# Designing a minibinder for a carboxymuconolactone decarboxylase family protein

The target is a carboxymuconolactone decarboxylase family protein from Bacillota, possibly a single domain of it. The site is largely helical and mixes hydrophobic with polar side chains.

Target sequence: WDDTNVFSEKAKLAFKLAEAITHISKNGVPDKLYDEVRTLFSEEEYTDLVLIINQINMWNRLSISMGNQHLI

Starting 93-residue minibinder: SLPDISIDEITDEQLLEFFRLILENPKNVLDILRENQNVVMWALRKGYYNILIQAAIIAAIKALEEDDGDDDDEDLPSVDEVIEELKEMIAQQ

Folding the sequences together gives this model.
């Protein structure tokens, strides 16, 4: 995604946020990243992004934790 | 009998149709994800986690920028262009 011109600067920053949230135990969301995201996203927009990212992460973690990827 | 959660047989092409659905209805991404859990769970089981997240994020951003931007904005890719990128990402898995 970072090697293409298809995605806007705003989209690329949101992808970095998604990576940070997905690996949240590593360094959380670093303050620099948060500040950059909030420059382009309002508080409500940021919340919507985080909800979508976490919804997908929750399903992924459920699937892995329960072994669903091996059952079907 | 007890209802089981089962995933219907789904294909990469059906996943791309799903991505088009959220990209064409970008203000409803979270609802569409919830209403199509079979496709979402199938994609996660196929290992398409990163592709799924990126598609959903692009749709969410499109909703924010689509609020009165031109439909062919110079800096915003069309749905067809995003779908082609997502298709290439699937093929490289």
């Amino acid at each position: 995604w970072d090697d293409t011109n298809v995605f806007s600067e705003k989209a690329k920053l949101a992808f970095k946020l998604a990576e940070a949230i997905t690996h949240i135990s590593k360094n959380g969301v670093p303050d620099k990243l948060y500040d950059e995201v909030r420059t382009l996203f309002s508080e409500e927009e940021y919340t919507d992004l985080v909800l979508i990212i976490n919804q997908i992460n929750m399903w992924n973690r459920l699937s892995i934790s329960m072994g669903n990827q091996h059952l079907i | 009998s007890l209802p089981d959660i089962s995933i219907d047989e789904i294909t990469d092409e059906q996943l791309l149709e799903f991505f088009r659905l959220i990209l064409e209805n970008p203000k409803n991404v979270l609802d569409i994800l919830r209403e199509n859990q079979n496709v979402v769970m199938w994609a996660l089981r196929k290992g398409y986690y990163n592709i799924l997240i990126q598609a959903a994020i692009i749709a969410a951003i499109k909703a924010l920028e689509e609020d009165d931007g031109d439909d062919d904005d110079e800096d915003l890719p069309s749905v067809d262009e995003v779908i082609e990128e997502l298709k290439e990402m699937i093929a490289q898995q």

All structures and outcomes here come from computation, not experiment. Each mutant is made from, and compared with, the current lead, the best design so far. Substitutions carry forward only when their mutant takes the lead.

## 1. N to R at position 50

Problem: Binder N50, in helix 4, has no steady target contact. What does arginine do?

Solution: Predicted affinity rises, and this mutant becomes the current lead. R50 forms a salt bridge with target E19, probably because its long, positive side chain reaches the carboxylate.

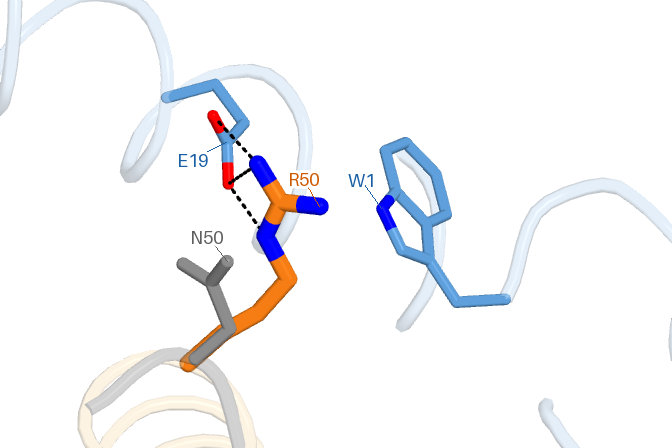
N to R at position 50 with target W1 and E19, showing the old side chain in gray, the new in orange and target residues in blue. These views use one predicted model apiece and draw its polar contacts as dashes; the text follows the consensus of the predictions, so the two can differ.

## 2. I to W at position 57, E to L at position 85

Problem: Binder I57 (helix 4) contacts target A14, F15 and I53; binder E85 (helix 5) contacts target V6 and F7. How does the double mutant fare?

Solution: It is far inferior by the score, and its placement is uncertain. Tryptophan may be too bulky, but neither substitution is tested alone.

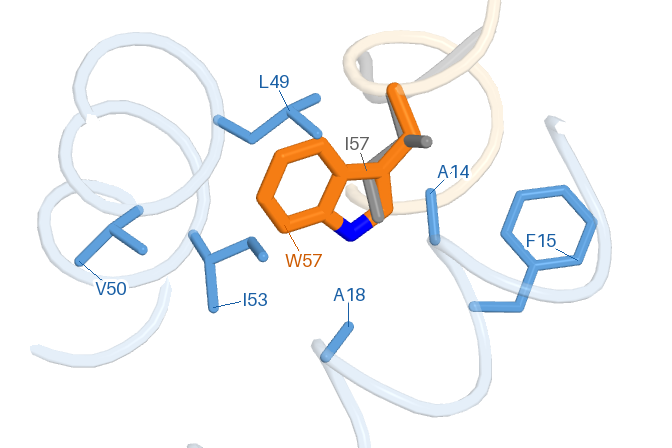
I to W at position 57, overlaid on the earlier pose, near target A14, F15 and I53.

## 3. M to I at position 41, I to V at position 53

Problem: Binder M41 (helix 3) lies against target W59 and S63, and binder I53 (helix 4) against target I53 and I56. What follows from shortening both?

Solution: The modelled interaction gets much weaker. The new residues keep only target W59 and I56, respectively, and binder L33 and R34 lose W59. Packing probably loosens, though either substitution could be responsible.

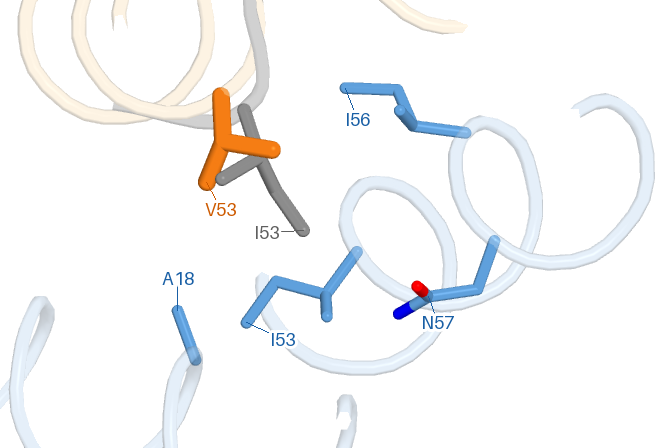
I to V at position 53, beside target I53 and I56.

## 4. A to H at position 56

Problem: Binder A56, in helix 4, only grazes target I52 and I56. What happens with histidine?

Solution: The predicted loss is large. H56 meets target I56, but binder L30 loses target I52 and Q55, and binder L33 loses I56. The ring seems to wedge helix 2 away.

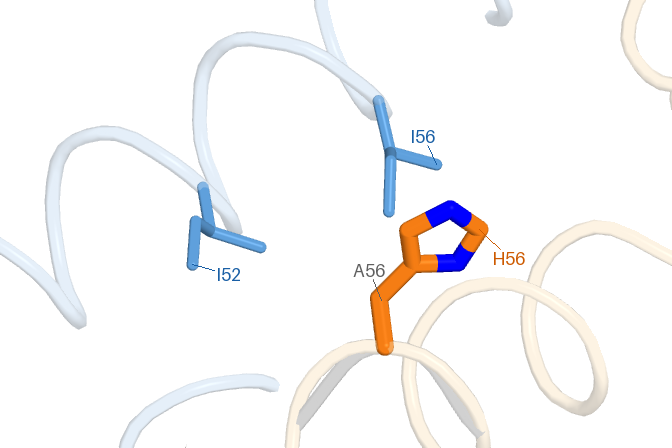
A to H at position 56, beside target I52 and I56.

## 5. I to A at position 53

Problem: Binder I53 rests on target I53 and I56. How does alanine compare?

Solution: It is predicted to destabilize the complex greatly. A53 only brushes target I56, so its methyl group probably leaves a hydrophobic gap.

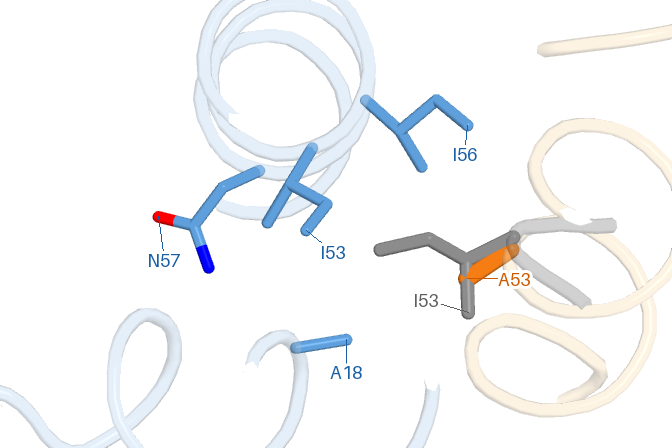
I to A at position 53, near target I53 and I56.

## 6. A to M at position 56

Problem: Binder A56 lightly touches target I52 and I56. What does flexible, nonpolar methionine do?

Solution: Predicted affinity falls sharply. M56 contacts both isoleucines, but binder L30 and R34 lose target Q55, and R34 also loses W59. Since histidine also disturbs helix 2, size is the likely problem.

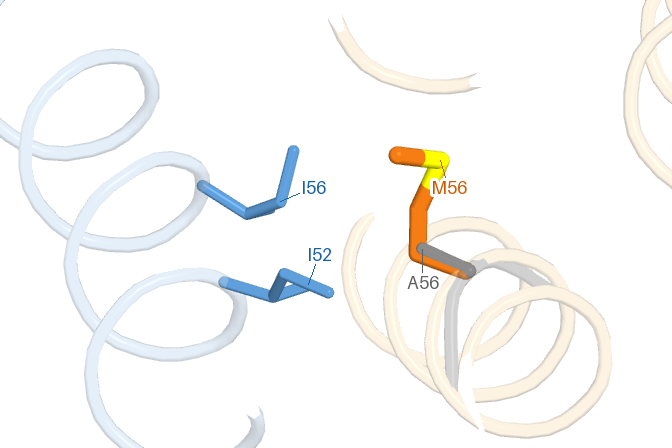
A to M at position 56, beside target I52 and I56.

## 7. L to P at position 44

Problem: Binder L44, in helix 3, sits against target W59 and N60. What is proline's effect?

Solution: This mutant is far inferior by the score. P44 keeps only N60, binder M41 loses target W59, and binder R34's hydrogen bond to target Q55 disappears. Proline probably sacrifices leucine's hydrophobic reach and strains the helix.

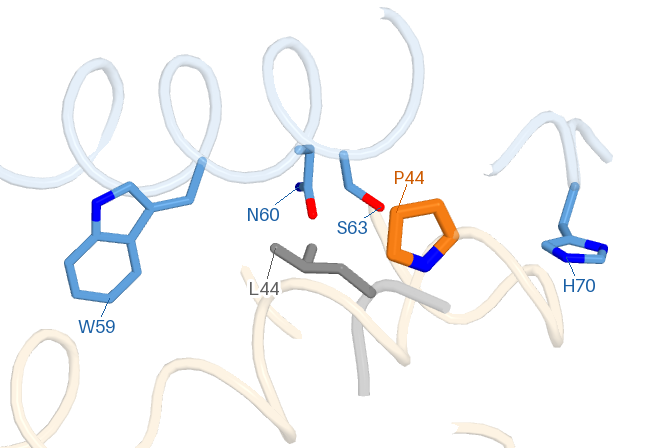
L to P at position 44, near target W59 and N60.

## 8. Y to L at position 49

Problem: Binder Y49, in helix 4, hydrogen-bonds to target T22 and N57 and also contacts I56 and N60. How does leucine fare?

Solution: It is predicted to stabilize the complex and joins R50 in the current lead. L49 touches only target N60, so contacts do not explain the result. Perhaps burying tyrosine's hydroxyl costs more than its hydrogen bonds repay.

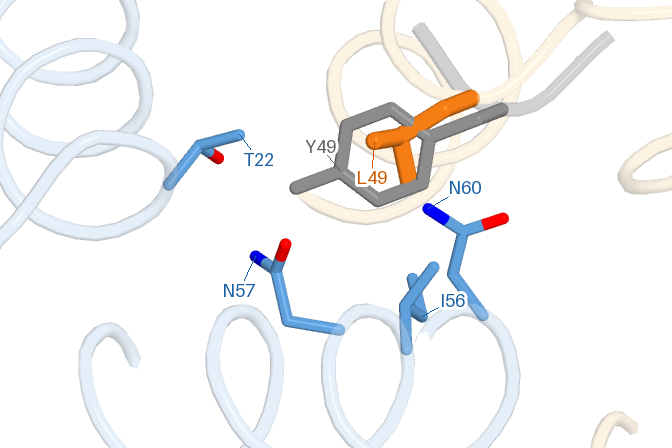
Y to L at position 49, with target T22, I56, N57 and N60.

## 9. I to Y at position 57, L to Y at position 64

Problem: In helix 4, binder I57 contacts target A14, F15, L49 and I53, while binder L64 contacts target F41 and E45. What do two tyrosines do?

Solution: The predicted loss is large, with no reliable binding arrangement. Both mutants with an aromatic at position 57 behave this way, suggesting crowding, but each carries a second substitution.

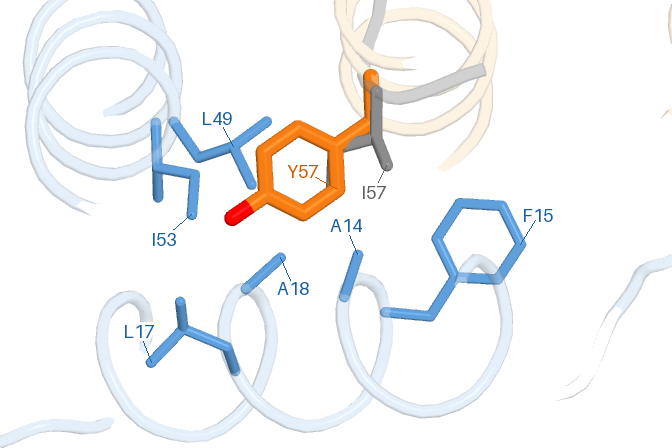
I to Y at position 57, near target A14, F15, L49 and I53.

## 10. I to F at position 61, L to P at position 64

Problem: In helix 4, binder I61 touches target A11 and F41, and binder L64 touches target F41 and E45. What does this pair change?

Solution: Predicted affinity holds about level, and the lead stays. F61 reaches target F41, E45, D48 and L49, while P64 has no steady contact. The ring may compensate for the missing leucine.

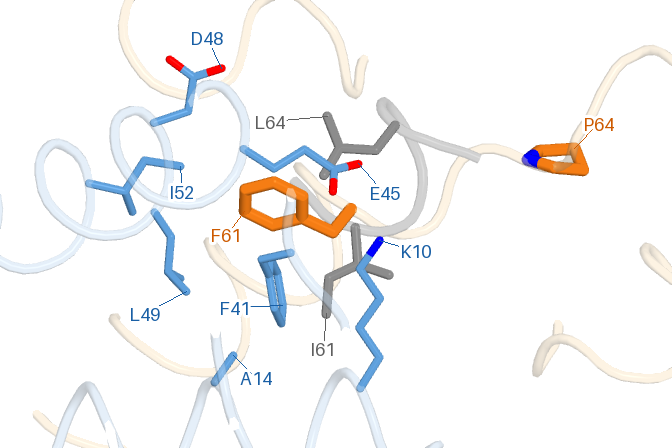
I to F at position 61 and L to P at position 64, with target F41, E45, D48 and L49.

## 11. L to V at position 33

Problem: Binder L33, in helix 2, bridges target I56 and W59. What happens with valine?

Solution: The modelled interaction weakens greatly. V33 keeps only W59, and binder L30 loses target Q55. Valine is probably too short to span both hydrophobic partners.

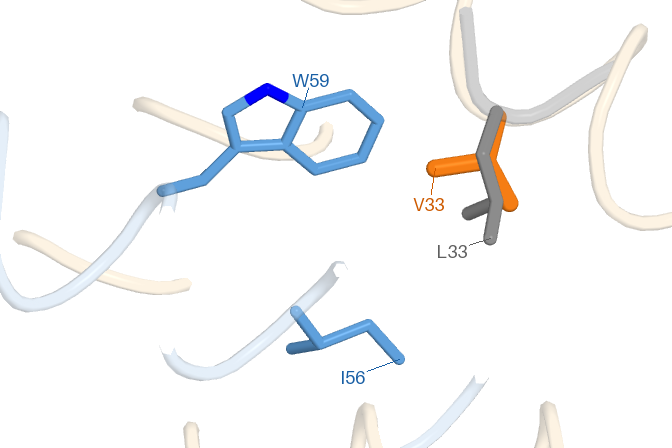
L to V at position 33, with target I56 and W59.

## 12. R to H at position 45

Problem: Binder R45, in helix 3, leans on target N68. How does histidine compare?

Solution: The score is essentially unchanged, so R45 stays. H45 also contacts N68, suggesting that this spot does not require arginine's length or charge.

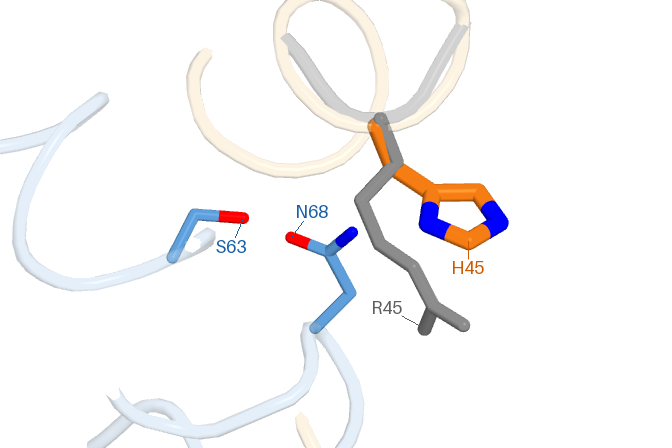
R to H at position 45, near target S63 and N68.

## 13. L to Q at position 44

Problem: Binder L44 contacts target W59 and N60. What does similarly sized, polar glutamine do?

Solution: Predicted affinity drops steeply. Q44 touches target N60 and I64 but not W59, and binder L52 loses target I56. Proline also gives up W59, so leucine's nonpolar contact with that ring probably matters.

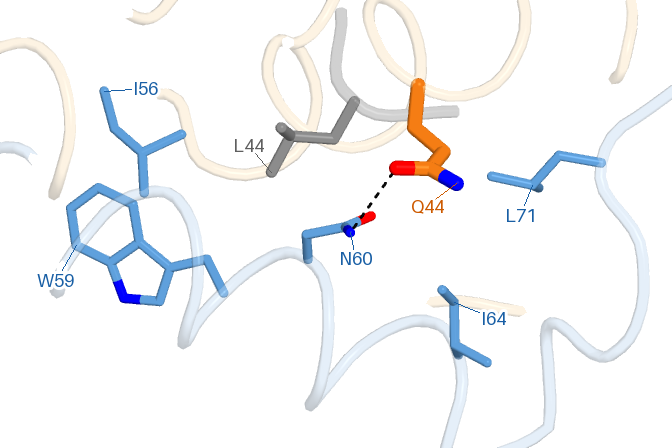
L to Q at position 44, with target W59, N60 and I64.

## 14. V to Y at position 40

Problem: Binder V40, in helix 3, rests on target W59. What follows from tyrosine?

Solution: It is predicted to destabilize the complex severely. Y40 contacts target W59 and S63 and hydrogen-bonds to N60 and the backbone of W59 and N60. However, the binder shifts, and its L30, L33 and L44 lose target I52, I56 and W59, respectively. The new bonds apparently cannot offset the disrupted packing.

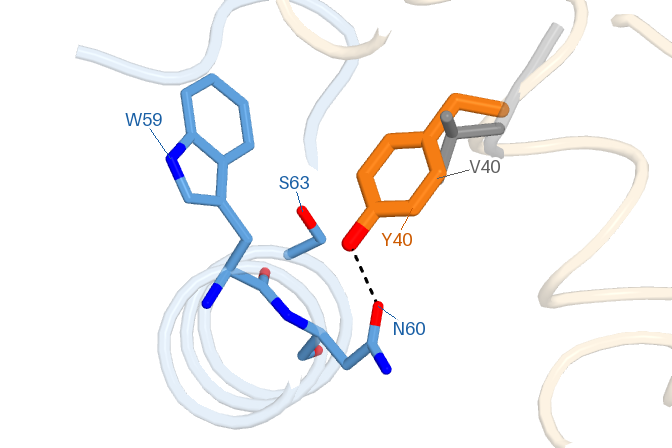
V to Y at position 40, with the old binder overlaid on the new pose, near target W59, N60 and S63.

## 15. I to F at position 53

Problem: Binder I53 now contacts only target I56. How does phenylalanine fare?

Solution: The mutant is inferior by the score. F53 reaches target A18, I53 and I56, but binder I57 loses target I53. The ring may displace its neighbor; with alanine's result, this suggests that a medium size fits best.

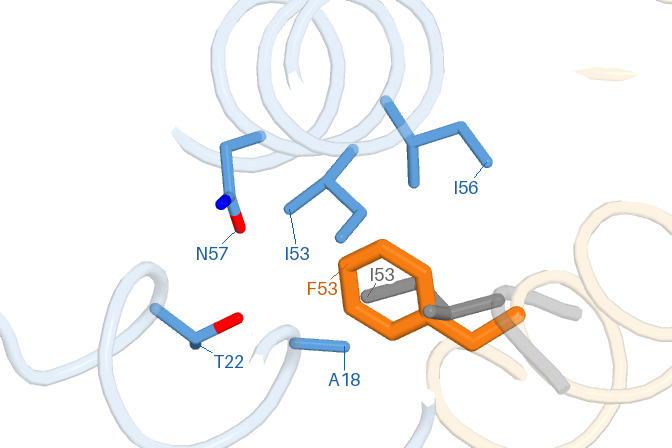
I to F at position 53, with target A18, I53 and I56.

## 16. E to D at position 65

Problem: Binder E65, in helix 4, forms a salt bridge with target K10. What does shorter aspartate do?

Solution: The modelled interaction is about as strong, and the lead stays. D65 only skims K10, so the bridge probably contributes little.

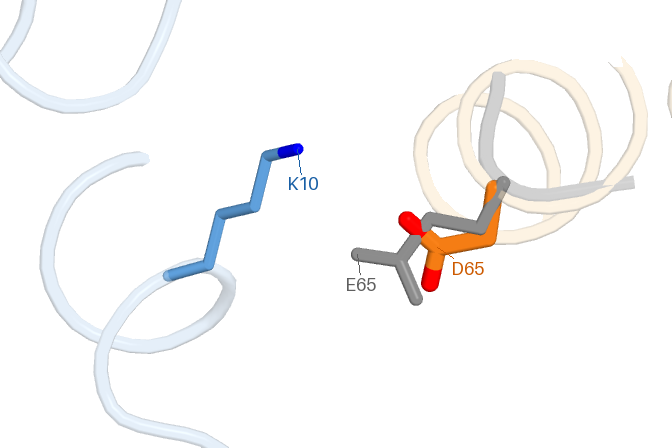
E to D at position 65, near target K10.

## 17. L to I at position 64, E to L at position 65

Problem: Binder L64 contacts target F41 and E45, and binder E65 pairs with target K10. What do these substitutions do together?

Solution: They give a predicted gain and enter the current lead. I64 keeps leucine's partners, while L65 lies against target F7 and K10. Binder I61 and P77 gain target F7, although binder E85 loses it and target V6 loses contacts. Better burial of F7 may explain the gain, but neither substitution is isolated.

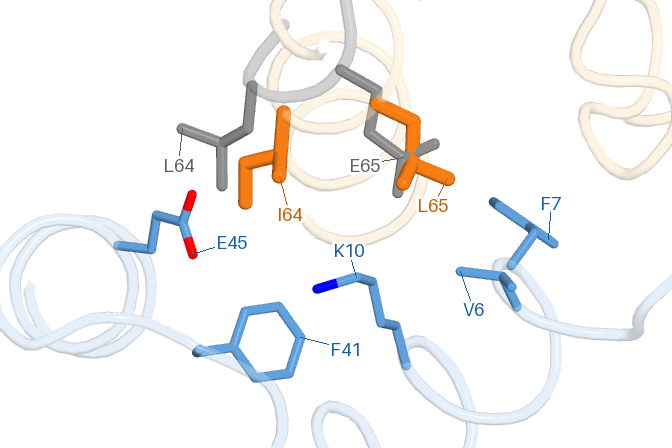
L to I at position 64 and E to L at position 65, with target F7, K10, F41 and E45.

## What the target wants

The best design carries L49, R50, I64 and L65. It is far superior to the start by the score, and its interface is predicted with confidence.

Final sequence: SLPDISIDEITDEQLLEFFRLILENPKNVLDILRENQNVVMWALRKGYLRILIQAAIIAAIKAILEDDGDDDDEDLPSVDEVIEELKEMIAQQ

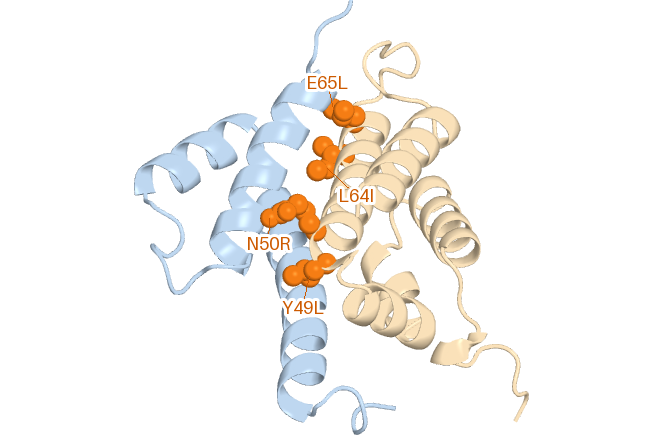
The final complex, with the target in pale blue, the binder in pale orange and side chains that differ from the start as orange spheres.

The predictions favor closely fitted hydrophobic side chains around target I52, I56 and W59. On the binder, that means leucine at 33 and 44, valine at 40, isoleucine at 53 and a small residue at 56. Further along helix 4, binder I57, I58, I61, I64 and L65 cover the patch containing target F7, F15 and F41.

The models also prefer arginine at binder position 50, opposite target E19, and leucine over tyrosine at 49. Position 45 tolerates histidine, and the salt bridge to target K10 appears dispensable.

The predictions argue against shortening binder 33 or 53, putting proline or glutamine at 44, and adding bulk at 40, 53, 56 or, less certainly, 57. Extra contacts at one position tend to bring a predicted loss when they cost neighboring residues their packing.